A phenylalanine on a strand of the manganese transport regulator, a protein from the Terrabacteria group, lies at the heart of the site studied here. Around it are a tyrosine, an isoleucine and a leucine, bordered by charged side chains and loop backbone.

Target sequence: MPAEFFTFREYMKKDEDLLTASMEDYLEMIYRLSKDTGFTRINDLAAALNVQPPSATKMVQKLAEAGYVNYERYGIILLSKNGEKRGRTLLERHRVVEDFLNLLGISEEILEETEKIEHTIGARTLNCLADFVNFFKDRPDLVRQFEAYRKRKREA

Starting minibinder: DDLDELIDKFERAIRQERRRNGLSRSAFREILREYLKQADGKGFDEDEVLAGVFEVIDEFLAEDQ

This is the structural model for those sequences.
Amino acid sequence: MPAEFFTFREYMKKDEDLLTASMEDYLEMIYRLSKDTGFTRINDLAAALNVQPPSATKMVQKLAEAGYVNYERYGIILLSKNGEKRGRTLLERHRVVEDFLNLLGISEEILEETEKIEHTIGARTLNCLADFVNFFKDRPDLVRQFEAYRKRKREA
Amino acid sequence: DDLDELIDKFERAIRQERRRNGLSRSAFREILREYLKQADGKGFDEDEVLAGVFEVIDEFLAEDQ
């Protein structure tokens, strides 16, 4: 049985796509900060992630080595084509998970709860969640039925 | 060596590329990189170099809105 039991870290090693959860958070934030102007700055990124600039620099350098960003003079950070594609995918993933939690009636601490889930689910699960969210968006009567079911449970 | 001239050159490059080809994100990044490269090592104040970038970008974002 030991050979079939893996820790969470060991399950994540199977996916060698070059990005840790921390790297994904950085790339998603770079995408968010870059949308309007086409670039972001190391100091703006560090502030947005609530980290120190040297820590942000180290992670940005890792993303650059992986081919997702270009770290330019004056602390300018530019997304590569691959960085844009991956950053968009990460933002879309974040939104799917957030929308799912909203449908469950979770509104307090939704950002924290979304962050806990989004890095650990695989693409197949994410696609199913997206389908579920979209199904409910077209069916507000089902959302109301779910809420009524939950109210009956709480009152019982 | 005048920073105002480099900023003007940067703005003109952006404007010309938008007129010709519609200013893709890729083209914007290359023009920005060239500006930063030309400003590098000339003793310009870093905050002023960056302010030049934001002035050009704010102008074009406002015009596109």

All structures and binding changes described here are predictions of a computational model, not observations.

The 65-residue binder meets the target with helices 2 and 3. Its F28, L32, V53, F54 and I57 gather around target F39, while its L36 and L50 cover target Y74 and I76. Each design is compared with the template, the best sequence up to that point. Substitutions always refer to the binder.

## Design 1: L61Y

When L61Y is applied, binding should stay about the same. L61, near the end of helix 3, only grazes target D36 and T37. Tyrosine rests against T37, but this peripheral contact appears to add little, and the template keeps leucine.

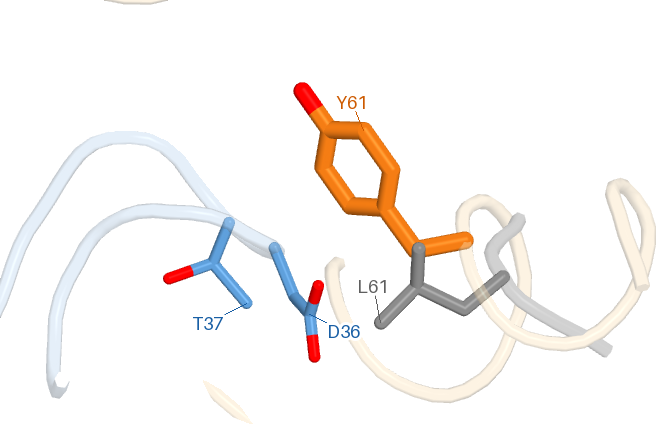
L61Y beside target D36 and T37, with the old side chain gray, the new one orange and target residues blue. Only one of the repeated predictions is pictured each time, with dashes for its possible hydrogen bonds; a bond that most other predictions lack is treated as absent in the text.

## Design 2: L36W

The sequence containing L36W is predicted to bind more loosely. L36, in helix 2, lies against target Y74 and I76, and with tryptophan the model cannot place the binder reliably. The indole may be too bulky for this space.

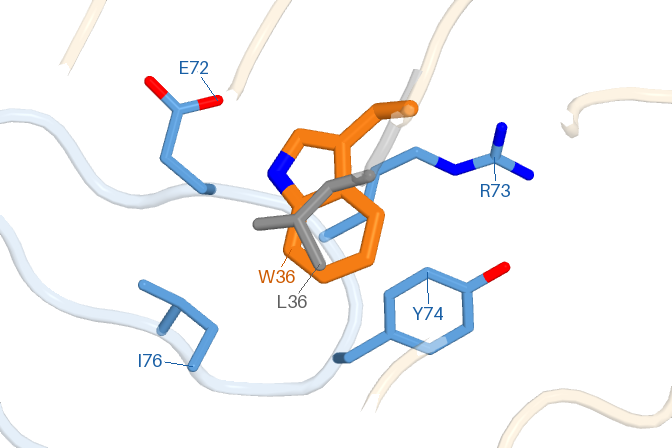
L36W with target E72, R73, Y74 and I76.

## Design 3: R29K

In silico, the R29K variant's affinity is on par with the template's. Lysine preserves the helix 2 arginine's hydrogen bond to the target L79 backbone, its salt bridge with E84 and its contact with L78, while trading packing against L79 for G38. The two long cations seem interchangeable, and arginine stays.

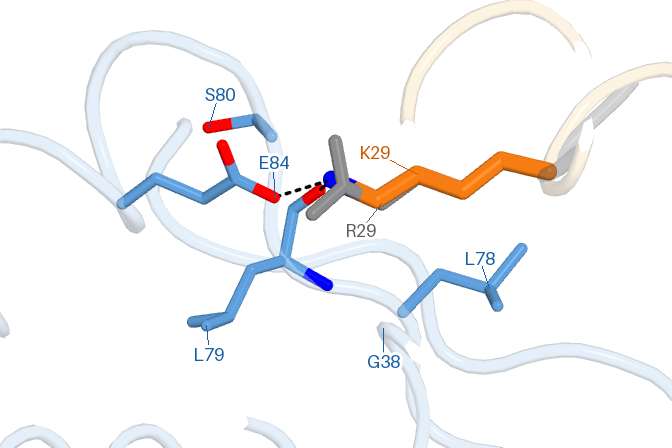
R29K with target G38, L78, L79 and E84.

## Design 4: L61N

Adding L61N should make little difference to binding. Asparagine has no persistent contact with the target, but leucine's touch on target D36 and T37 is already faint. The template is unchanged.

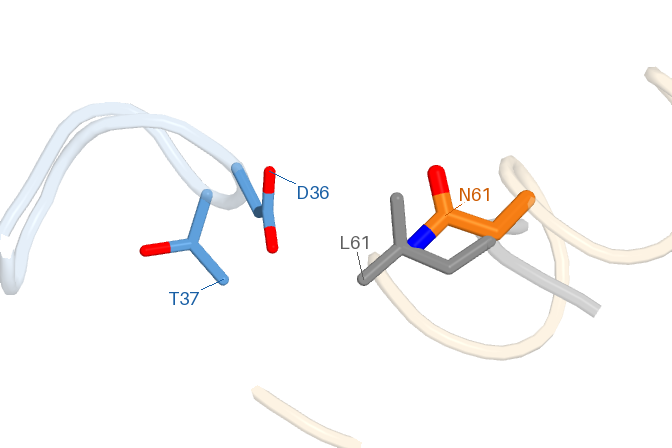
L61N with target D36 and T37.

## Design 5: R33W and E46L

With R33W and E46L, binding should weaken. In the template, R33 of helix 2 contacts target L78 and forms a salt bridge with E72, while E46 of helix 3 leans on target Y74. The variant has no dependable docked structure, and the loss cannot be assigned to either substitution.

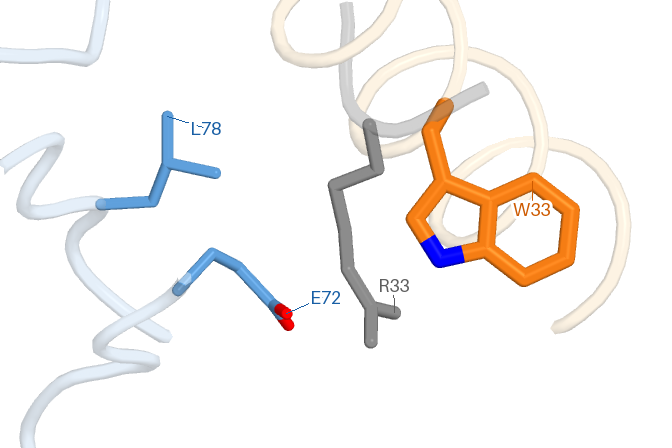
R33W with target E72 and L78.

## Design 6: L36Y

The L36Y sequence is predicted to bind more loosely, and its placement on the target is uncertain. A second aromatic residue thus fares poorly here, suggesting that the space beside target Y74 and I76 suits leucine better than a large ring.

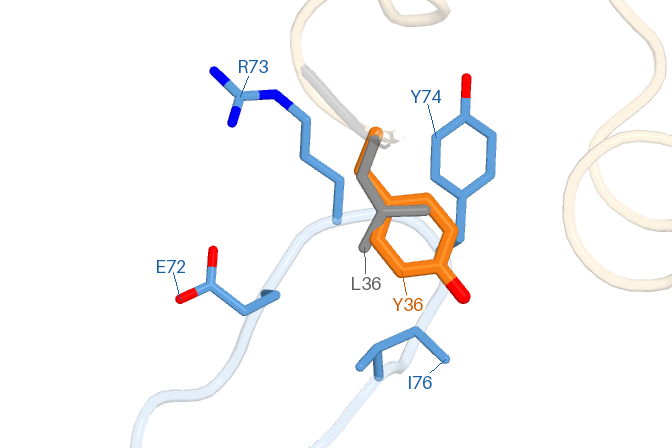
L36Y, laid onto the earlier design's pose, with target E72, R73, Y74 and I76.

## Design 7: R33L and V53I

In silico, affinity improves with R33L and V53I, and this design becomes the template. L33 gives up the salt bridge with target E72 but still lies against E72 and L78, where a compact hydrophobic side chain plausibly fits well. I53, in helix 3, loses valine's steady contact with target F39.

Elsewhere, binder R25 and F28 gain contact with target T37, and R29 with G38. Packing is lost between binder R29, K37 and L50 and target L79, R73 and I76, respectively. Neither substitution is tested alone, so the gain belongs to the pair.

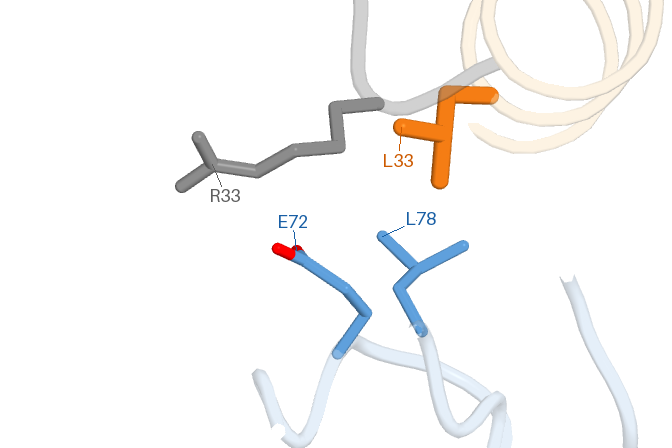
R33L with target E72 and L78.

## Design 8: F54L

Adding F54L should make binding weaker. The ring of F54, in helix 3, spans target F39, R41 and I76, and the leucine variant yields no trustworthy complex. A smaller, nonaromatic side chain probably cannot cover the same surface.

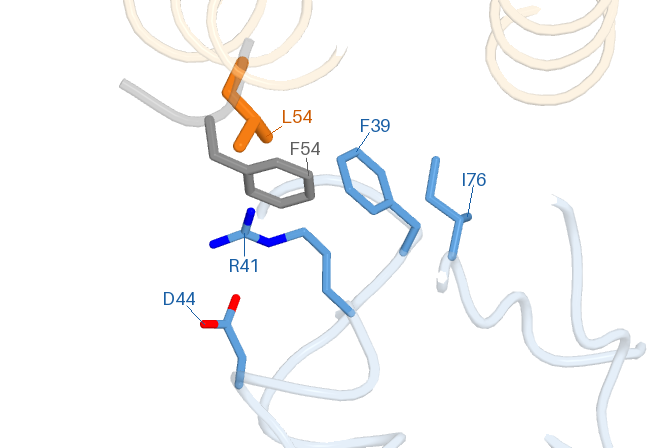
F54L with target F39, R41, D44 and I76.

## Design 9: L32Y and L36V

When L32Y and L36V are applied, binding should weaken greatly. These helix 2 leucines both contact target I76, with L32 also meeting F39 and L36 meeting Y74. The model finds no reliable arrangement for the variant. Crowding by tyrosine, a gap left by valine, or both could be responsible.

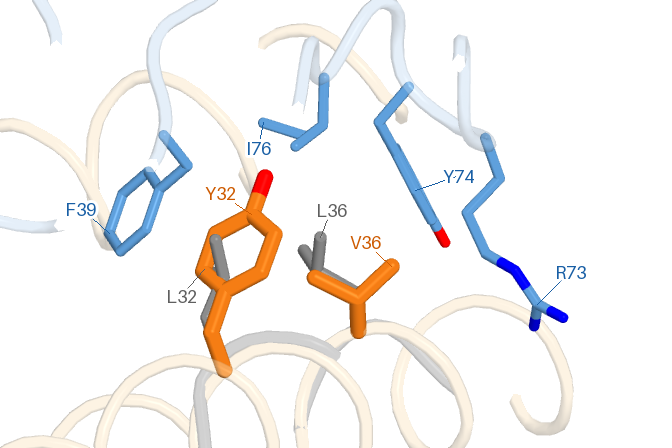
L32Y and L36V, laid onto the earlier design's pose, with target F39, R73, Y74 and I76.

## Design 10: R29Y

The sequence containing R29Y is predicted to bind far more loosely. In the current template, R29 lies against target G38 and L78 and hydrogen-bonds to the L79 backbone. Tyrosine leaves the docking unresolved, perhaps because its rigid ring cannot bring a donor to that backbone as arginine and lysine do.

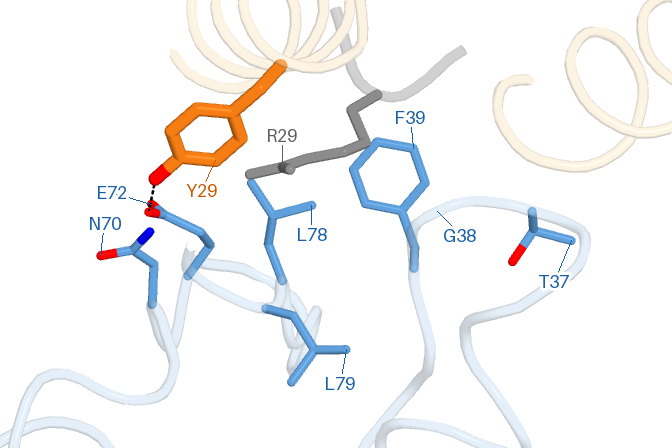
R29Y with target T37, G38, F39, L78 and L79.

## Design 11: R29F

In silico, the R29F variant's affinity declines sharply, again without a credible complex. Phenylalanine has no side-chain donor for the target L79 backbone. Both aromatic results suggest that this position needs a slender, polar residue.

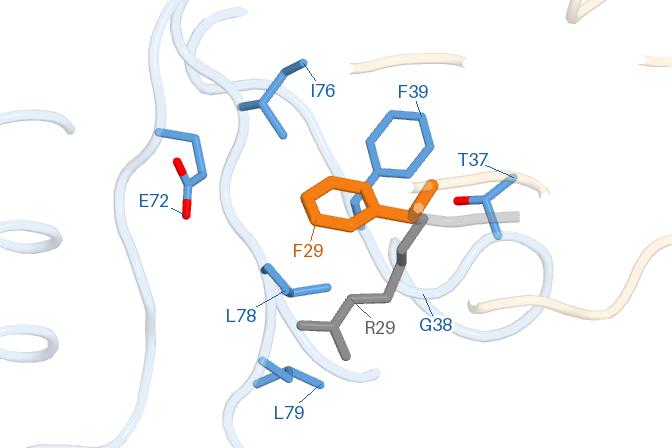
R29F with target T37, G38, F39, L78 and L79.

## Design 12: K37D

Adding K37D should make binding tighter, and it is carried forward. K37, in helix 2, only brushes target R73, which carries the same charge. Aspartate forms a salt bridge with R73, likely replacing repulsion with attraction. Binder L50 also gains contact with target R41 and I76, while binder R25 loses contact with G38.

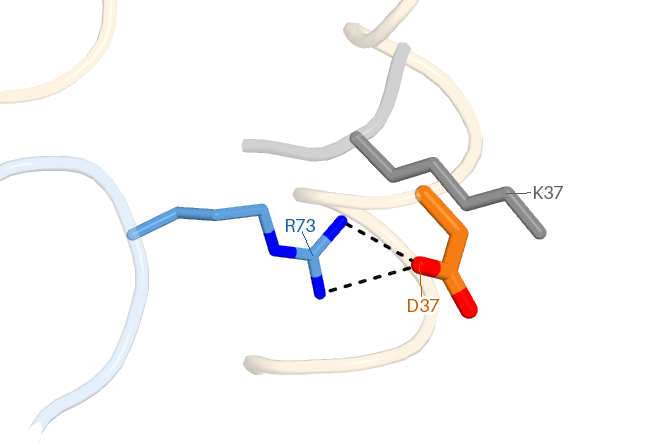
K37D with target R73.

## Design 13: F54L and L61I

With F54L and L61I, binding should weaken greatly, and the binder's position becomes uncertain. The pair removes the ring lying across target F39, R41 and I76 and alters the leucine that now contacts target D36. F54L is unfavorable alone in the previous template and probably contributes, but the share of L61I is unknown.

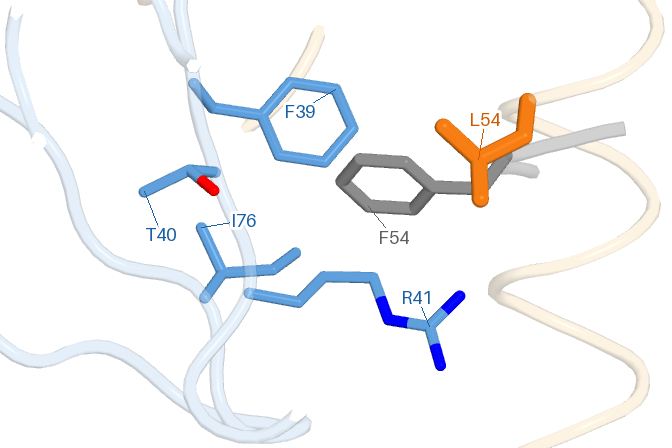
F54L with target F39, T40, R41 and I76.

## Design 14: L32M and L33Q

The sequence containing L32M and L33Q is predicted to bind more loosely. M32 keeps leucine's contacts with target F39 and I76. Q33 hydrogen-bonds to target E72 but no longer packs against E72 or L78. The lost hydrophobic cover may outweigh the new bond, although a cost from methionine cannot be excluded.

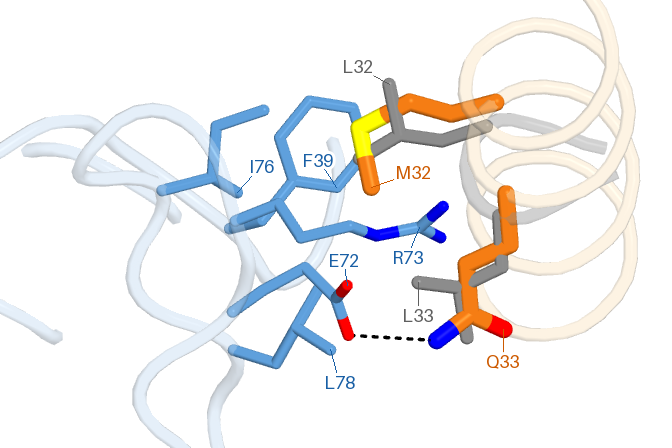
L32M and L33Q with target F39, E72, R73, I76 and L78.

## Design 15: R29Q

In silico, the R29Q variant's affinity improves greatly, making it the new template. Glutamine keeps arginine's contact with target L78 and its hydrogen bond to the L79 backbone, and adds both packing and a backbone hydrogen bond at G38. Binder R25 also regains contact with G38. An amide can both donate and accept hydrogen bonds, which may let it link these two backbone segments better than the cations or rings do.

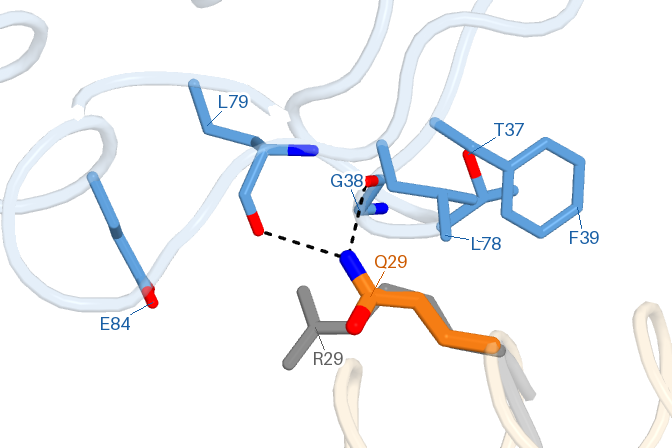
R29Q with target G38, F39, L78, L79 and E84.

## Design 16: R25P and L61Y

Adding R25P and L61Y should make binding much weaker. R25, early in helix 2, hydrogen-bonds to the target K35 backbone, contacts T37 and G38, and forms a salt bridge with E84. Proline merely skims the target loop from K35 to G38, and Y61 contacts T37 in place of D36. Binder D58 gains a salt bridge with target R41, but binder L50 loses R41 and I76, suggesting a shift of helix 3.

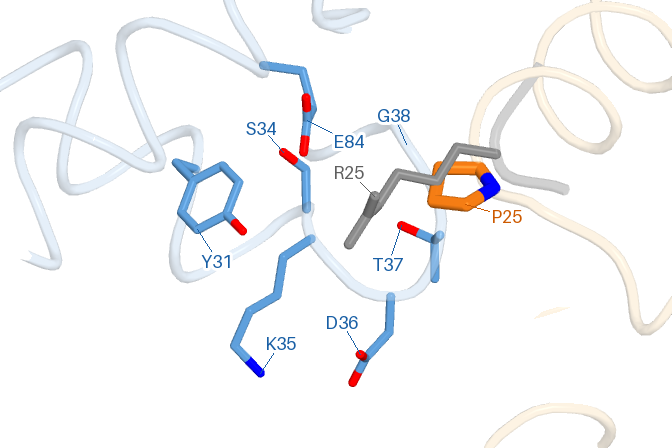
R25P with target K35, D36, T37, G38 and E84.

## Design 17: R25P

When R25P is applied alone, binding should remain about the same, and the template keeps arginine. Proline again forfeits the hydrogen bond and salt bridge, while binder V49 and L61 lose contact with target Y74 and D36. These contacts do not explain the neutral result. The large loss in design 16 evidently involves L61Y, either in combination with proline or in this later template.

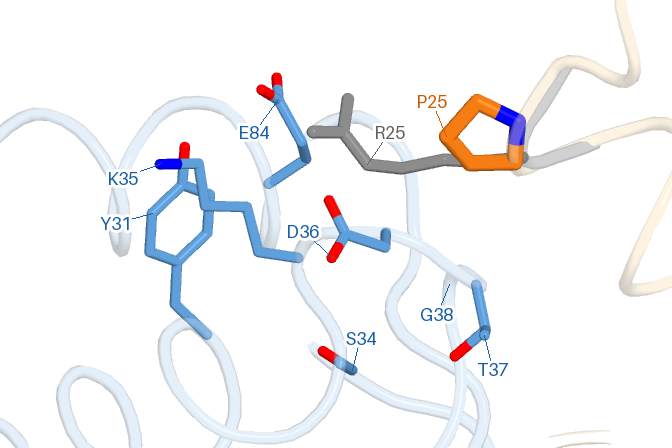
R25P alone with target K35, D36, T37, G38 and E84.

## Design 18: F28L

The sequence containing F28L is predicted to bind far more loosely. Leucine at this helix 2 position still touches target T37 and F39, and binder D40 gains packing against target R73, so the contacts do not account for the drop. The broader aromatic face may simply fit against F39 better.

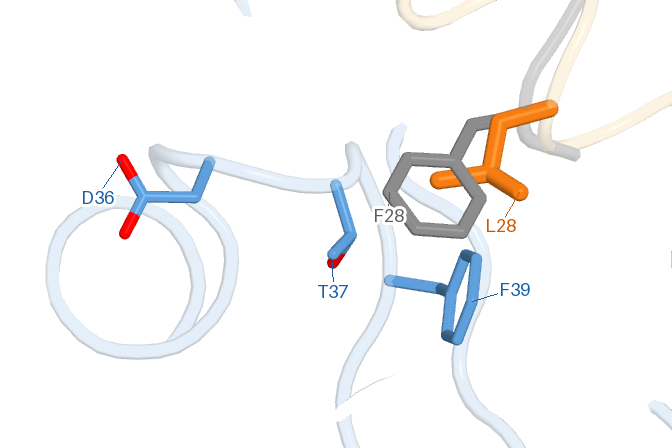
F28L with target D36, T37 and F39.

## What the target favors

The best design overall is design 15, which carries R29Q, R33L, K37D and V53I. It has a confidently modelled interface and is predicted to bind far better than the starting binder.

Final sequence: DDLDELIDKFERAIRQERRRNGLSRSAFQEILLEYLDQADGKGFDEDEVLAGIFEVIDEFLAEDQ

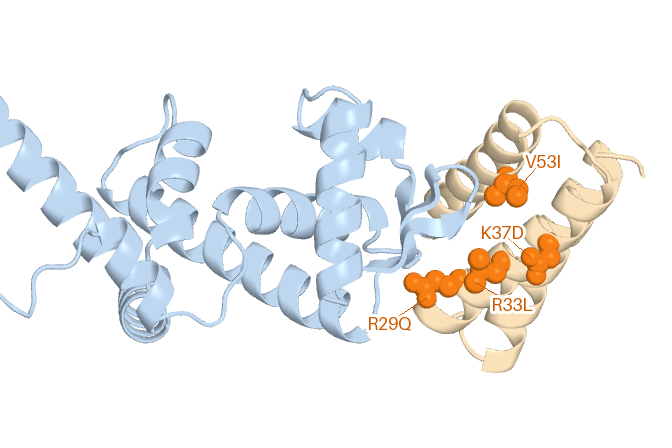
The final complex, with the target pale blue, the binder pale orange and side chains that differ from the start as orange spheres.

The predictions favor a closely fitted hydrophobic core over target F39, Y74 and I76. It uses phenylalanine at binder positions 28 and 54 and leucine at 32 and 36, supported by L50 and I57. Leucine at 33 extends the cover to target L78, although the evidence at 32 and 33 comes only from paired substitutions.

Around this core, the predictions favor glutamine at binder position 29, bonded to the backbone of target G38 and L79, and aspartate at 37, which joins binder D40 in pairing with target R73. Positions 25 and 61 tolerate the single substitutions tried, but not R25P and L61Y together. The changes to avoid are aromatic rings at 29 or 36, replacement of either core phenylalanine with leucine, and a return to lysine opposite target R73.